The target is a Yippee domain-containing protein from Lamiales.

Target sequence: METTTLVRFDQNEDASFYLCRQCKTHVALQQELLHKIVHNHHGLFNNMVNVALGQNYAVVTDQITATASCINCNSNFGAKFISLKFETPAIKAGRFMIDMTNLLLWKGNRLVYAHTEEPVQNA

Starting binder: MDPIDKAYEEIKKKYPMSKNQKDQLYEAYGDLKIAKRDGELESYVEMLLNISDEELIEQIEPGVELSEEERRKIAKILKEMAKAVREKENQ

Backbone model:
């Protein structure tokens, strides 16, 4: 049996969620964002949907990550932590470190760029 | 206002800090909020208060431009923040 539909969030006025900037595929509810990292515009996400994982690769000696990309358009978002020697409250296996410049945010009634929250001009 | 938010604002006002030190405080604030979300706040606060200043300094991100004196100061401020969080959580 095959379960192959993309996840879609309800676009009501109470909903806020992130989308792929390139193709607008829904990728995470707003509450999945745990923390924004100010100096590099990355966000730490607890969970995401409609994300494809690339091949695992080592970062430094004992950290294994996988590239995370849009399942629909292959736009590169960042990485998922697969295995970690040392976990912090924020950095745990299964979580995503995402370049938020590659995301949009639906804020109940408008679409904004995820990292600045400025309105999308071409919408 | 959440007790961690109150502690963070109190510490920001109390201690003059460089921009890079403020960024480190913000990261610690994020860690504390996530630890609380995950039910790990008390154990994480205990760890912060019990490790040596030297060990805490080593955990500060190496790529951030901080002098050794700035690193020592932010490590002490981070411990003060952990104390403030514990205090406000117990009120």
């Amino acid at each position: 049996m095959e379960t192959t539909t993309l996840v879609r969030f309800d676009q009501n006025e109470d909903a806020s969620f992130y989308l792929c900037r390139q193709c607008k595929t829904h990728v995470a509810l707003q509450q999945e964002l745990l923390h924004k990292i100010v100096h590099n515009h990355h966000g730490l996400f607890n969970n995401m949907v409609n994300v494809a994982l690339g091949q695992n690769y080592a970062v430094v000696t004992d950290q294994i990550t996988a590239t995370a990309s849009c399942i629909n358009c292959n736009s590169n978002f960042g990485a998922k932590f697969i295995s970690l020697k040392f976990e912090t409250p924020a950095i745990k296996a299964g979580r995503f470190m995402i370049d938020m410049t590659n995301l949009l945010l639906w804020k109940g009634n408008r679409l904004v760029y995820a990292h600045t929250e400025e309105p999308v001009q071409n919408a | 206002m959440d007790p961690i938010d109150k502690a963070y604002e109190e510490i920001k006002k109390k201690y003059p800090m460089s921009k890079n030190q403020k960024d480190q405080l913000y990261e610690a604030y994020g860690d504390l909020k996530i630890a609380k979300r995950d039910g790990e706040l008390e154990s994480y606060v205990e760890m912060l208060l019990n490790i040596s200043d030297e060990e805490l300094i080593e955990q500060i991100e190496p790529g951030v431009e901080l002098s050794e004196e700035e690193r020592r100061k932010i490590a002490k401020i981070l411990k003060e923040m952990a104390k403030a969080v514990r205090e406000k959580e117990n009120q």

All structures and effects on binding here are computed by a structure prediction model, so treat them as plausible guesses rather than measurements.

## Step 1: Q59->R

With Q59->R in binder helix 4, the modelled interface improves. Glutamine has no steady partner, whereas arginine lies against target F86, probably because its long chain and flat, charged tip suit an aromatic ring. Elsewhere, binder D31 gains hydrogen bonds to target T88 and the A90 backbone, while binder R37 leaves target L34 and binder D38 loses its salt bridge to target R95. This becomes the current lead.

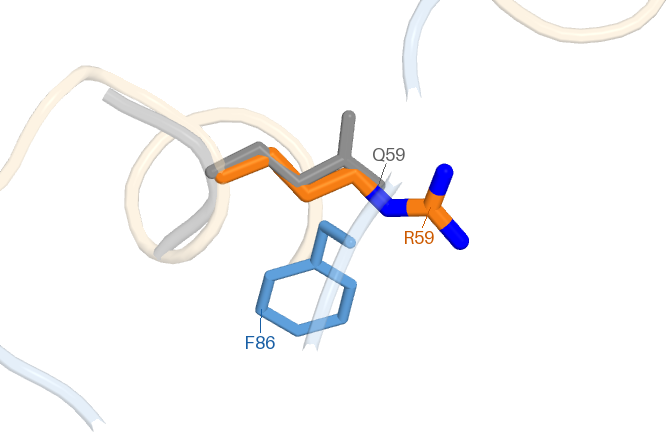
Q59->R near target F86, with the old binder laid onto the new pose, the old side chain gray, the new one orange and target residues blue. In every panel, a dashed line is a polar contact in that particular model; a bond that most other predictions lack is treated as absent in the text.

## Step 2: R59->F

R59->F, at the same position, ranks far lower. Pairing a ring with target F86 sounds reasonable, but the model can no longer place the binder reliably. Arginine's reach or charge may matter more than hydrophobicity, and R59 stays.

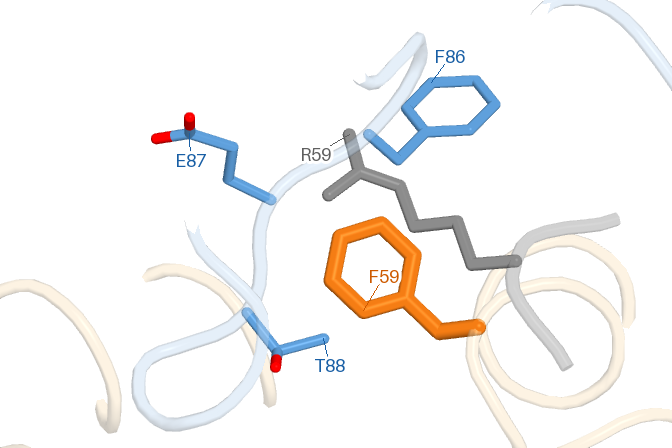
R59->F beside target F86, E87 and T88.

## Step 3: D23->H and R59->Y

Combining D23->H in helix 2 with R59->Y is predicted to weaken binding greatly. In the current lead, D23 touches target H39 and R59 touches target F86. The variant's placement is uncertain, and neither substitution can be blamed alone, though the result fits a dislike of rings at binder position 59. Both are dropped.

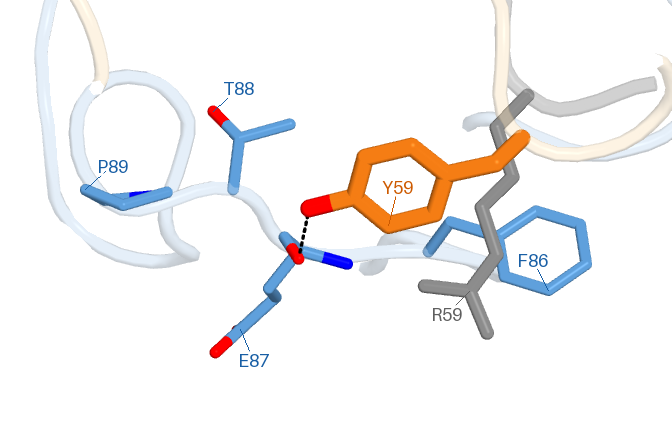
R59->Y beside target F86, E87, T88 and P89.

## Step 4: A35->Y and R59->G

The modelled interface deteriorates sharply with A35->Y in helix 2 plus R59->G, so neither is kept. No dependable pose emerges. Tyrosine may be too large where alanine meets target P89, while glycine has no side chain to offer target F86 and could loosen helix 4.

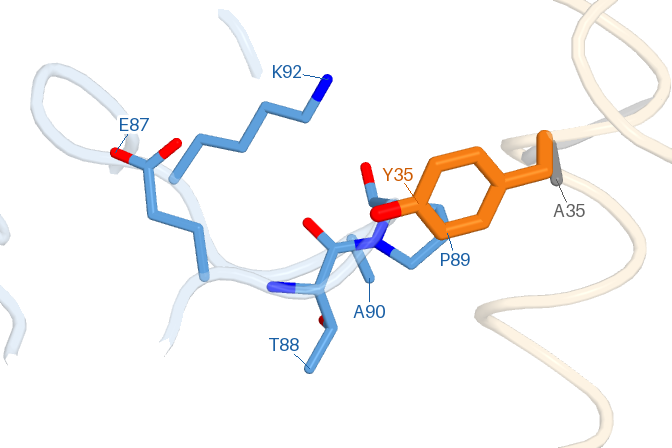
A35->Y laid onto the earlier pose, near target T88, P89, A90 and K92.

## Step 5: D31->L and G63->R

D31->L in helix 2, together with G63->R in a loop, ranks far lower and is discarded. Binder D31 rests against target T88 and P89 and hydrogen bonds to T88 and the A90 backbone, bonds that a leucine side chain cannot make. G63 has no steady contact, which makes D31->L the likelier cause, but the variant has no trustworthy pose and the substitutions are not separated.

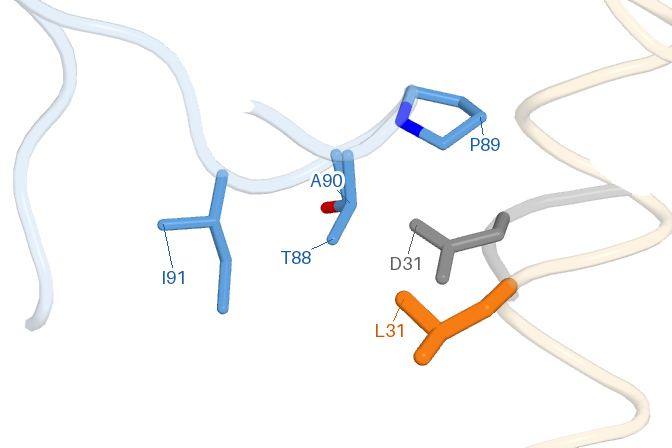
D31->L beside target T88, P89, A90 and I91.

## Step 6: Y26->F

Y26->F in helix 2 is predicted to weaken binding. The tyrosine sits against target H35 and hydrogen bonds to the backbone of target K36. Phenylalanine keeps the ring but lacks the hydroxyl, and the docking becomes uncertain, suggesting that this position needs a polar group as well as a flat surface. The current lead is unchanged.

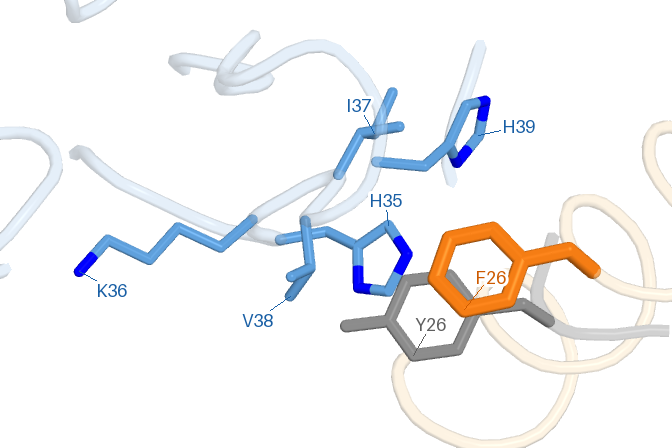
Y26->F alongside target residues H35 to H39.

## Step 7: D31->M, I34->P and A35->F

Making D31->M, I34->P and A35->F together in helix 2 ranks far lower. All three original residues touch target P89, and the variant finds no convincing placement. Methionine cannot reproduce the aspartate's hydrogen bonds, proline tends to break helices, and phenylalanine may crowd the target loop. Any of these could be responsible, and none is retained.

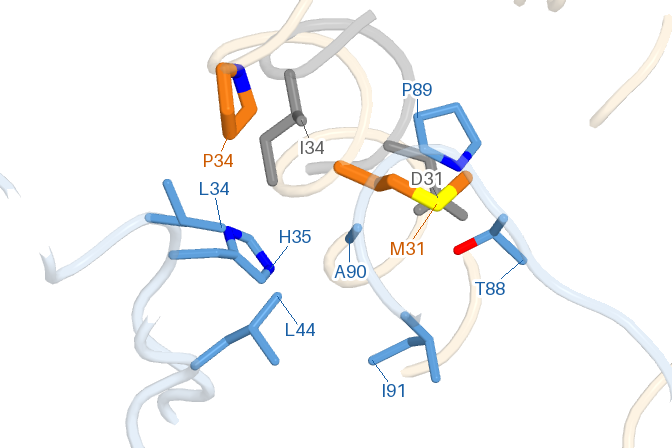
D31->M and I34->P laid onto the earlier pose, near target L34, H35 and T88 to I91.

## Step 8: K33->R and I34->V

The pair K33->R and I34->V, both in helix 2, ranks higher and joins the current lead. Binder position 33 has no steady target contact before or after. V34 keeps isoleucine's contacts with target P89 and A90 and adds target L34. The smaller side chain may settle better into this nonpolar patch, although its effect is not isolated.

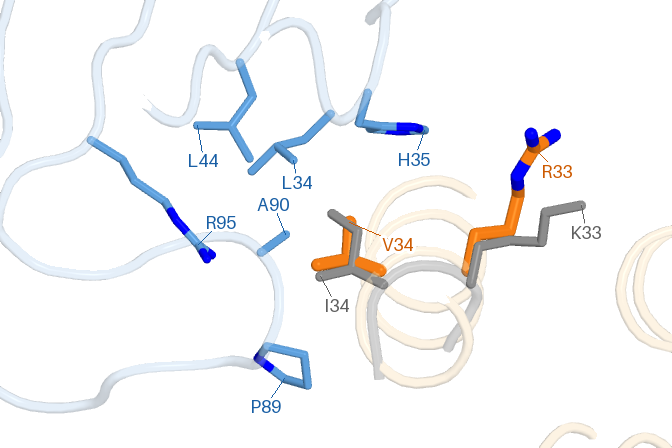
I34->V and K33->R near target L34, P89, A90 and R95.

## Step 9: R59->T and E61->D

With R59->T and the loop substitution E61->D, the modelled interface deteriorates greatly. Threonine loses the contact with target F86, and binder Y26 also loses its hydrogen bond to the target K36 backbone. Neither acid at position 61 steadily touches the target, so threonine's short reach is a plausible, unproven cause. Both are set aside.

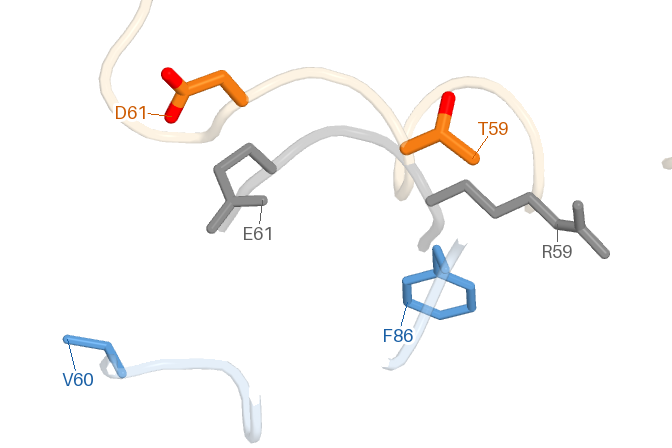
R59->T and E61->D with target V60 and F86.

## Step 10: V34->Y

On its own, V34->Y in helix 2 is predicted to weaken binding severely. Valine fits among target L34, P89 and A90, whereas tyrosine leaves the binder without a reliable position. The space probably suits only a compact side chain, so V34 remains.

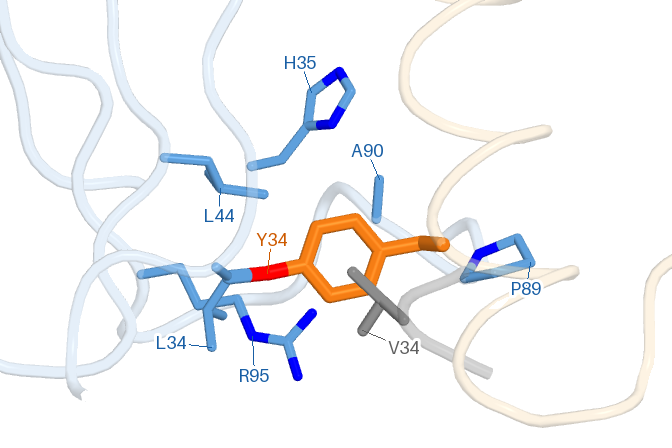
V34->Y near target L34, H35, P89 and A90.

## Step 11: E40->D

E40->D in helix 3 ranks about the same and is not adopted. E40 forms a salt bridge with target K92 in the starting design, but has no steady contact in the current lead, and neither does D40. Shortening an unengaged acid presumably changes little.

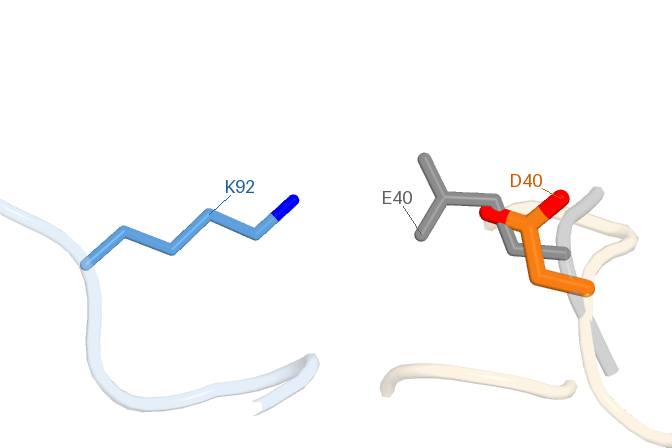
E40->D with target K92.

## Step 12: Y26->H, E27->H and E61->F

Y26->H and E27->H in helix 2, with E61->F in the loop, are predicted to strengthen binding. H26 gives up tyrosine's packing against target H35, but keeps the target I37 contact and K36 backbone hydrogen bond. It also touches target V38 and bonds to its backbone, plausibly because histidine has two ring nitrogens to offer.

Binder H27 now leans on target I37, where glutamate had no steady partner, and position 61 still has none. The new contacts point to the histidines, but the credit belongs to the set, and all three carry forward.

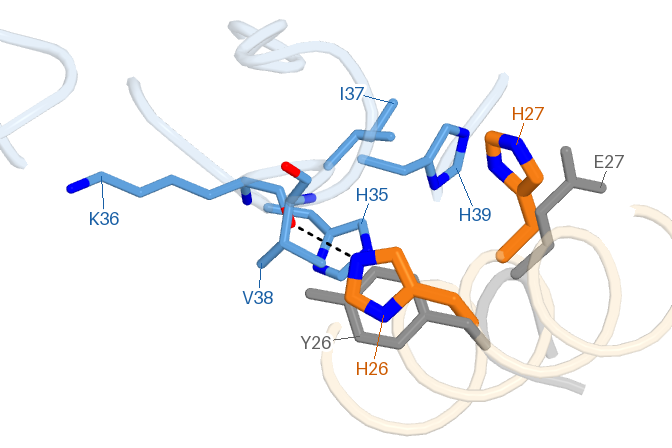
Y26->H and E27->H alongside target residues H35 to H39.

## Step 13: D23->R and A35->L

D23->R plus A35->L, both in helix 2, ranks far lower and is not kept. By now, binder D23 both touches and hydrogen bonds to target H39, and arginine is a much longer group of opposite charge. Leucine adds bulk where A35 meets target P89. Either could disturb the fit, but the predicted complex is too uncertain to say.

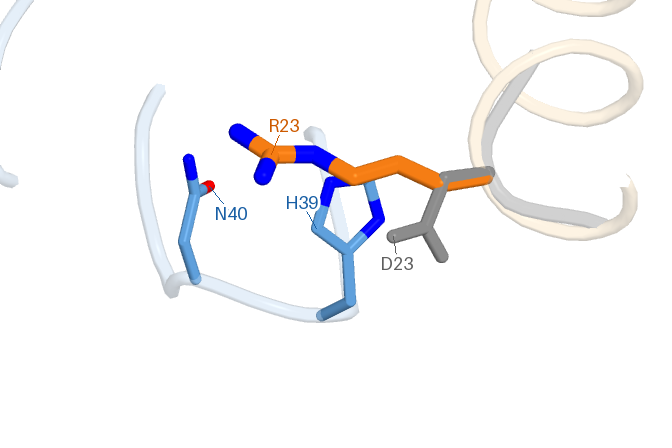
D23->R laid onto the earlier pose, near target H39 and N40.

## Step 14: K73->E and M81->Q

After K73->E and M81->Q in helix 5, the modelled interface improves, and both enter the current lead. Neither position has a steady target contact before or after. Elsewhere, binder F61 gains a contact with target F81, while binder E58 loses a salt bridge to target K85. The effect may be indirect, and the contacts do not explain how it arises.

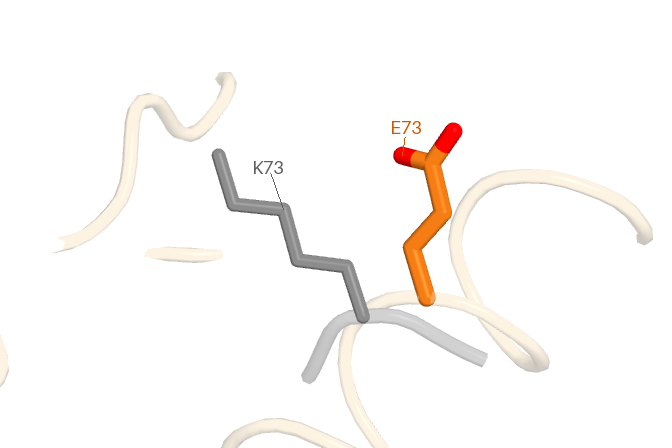
K73->E, with no target residue close enough to be drawn.

## Step 15: D31->R and A35->L

Predicted binding weakens greatly with D31->R and A35->L in helix 2, and both are rejected. The model offers no firm pose. Arginine's side chain cannot replace aspartate as a hydrogen bond acceptor for target T88 and the A90 backbone, and leucine may again crowd target P89.

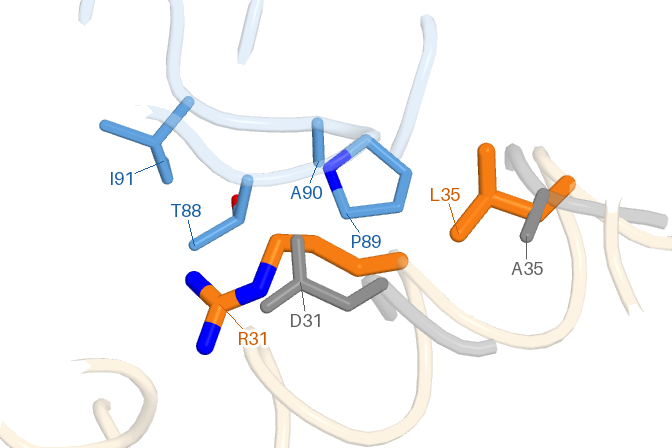
D31->R and A35->L laid onto the earlier pose, beside target T88 to I91.

## Step 16: R37->N and Y44->S

R37->N in helix 2 with Y44->S in helix 3 ranks far lower, leaving the current lead in place. Binder R37 lies near the similarly charged target R95, so neutralizing it might seem helpful. However, serine removes the ring that binder Y44 rests against target P89. That loss may dominate, though paired substitutions and an unreliable pose leave the question open.

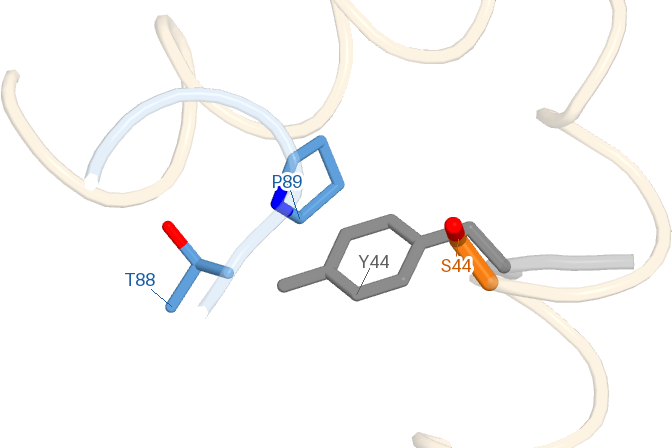
Y44->S laid onto the earlier pose, near target T88 and P89.

## What this target wants from a binder

The best design is the one from step 14, which ranks far higher than the start. It carries Y26->H, E27->H, K33->R, I34->V, Q59->R, E61->F, K73->E and M81->Q, and its interface is predicted with confidence.

Final binder: MDPIDKAYEEIKKKYPMSKNQKDQLHHAYGDLRVAKRDGELESYVEMLLNISDEELIERIFPGVELSEEERREIAKILKEQAKAVREKENQ

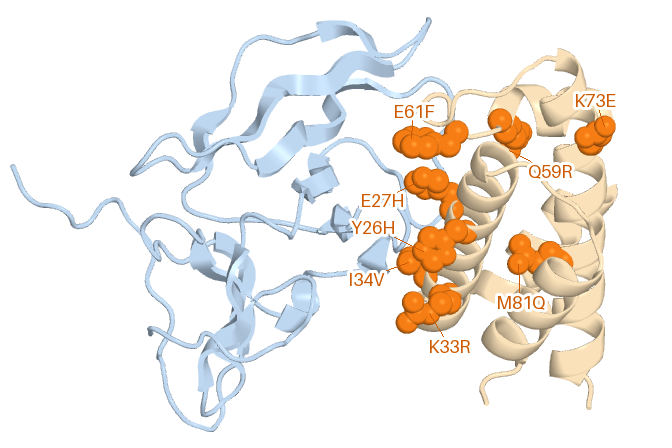
The whole final complex, with the target pale blue, the binder pale orange and side chains that differ from the start as orange spheres.

The predictions favor a close fit around the target's T88 to A90 loop. The binder supplies a hydrogen bond acceptor at D31, compact nonpolar side chains at V34 and A35, and a ring at Y44, all touching target P89. Along target H35 to H39, the model favors polar groups and flat rings: binder D23 bonds to H39, binder H26 bonds to the backbone, and binder H27 and Y29 cover target I37 and H35, respectively.

At target F86, arginine is the favored residue among those tried at binder position 59, with binder E58 alongside it. The following binder loop extends this patch, placing F61 on target F81 and P62 on target V60 and Q63.

Single substitutions argue against a ring with no polar group at binder position 26, a bulky ring at 34, and phenylalanine at 59. The predictions also disfavor replacing D23 or D31, enlarging A35, shrinking Y44 or R59, and putting proline in helix 2, although those warnings rest mainly on combined substitutions and are less certain.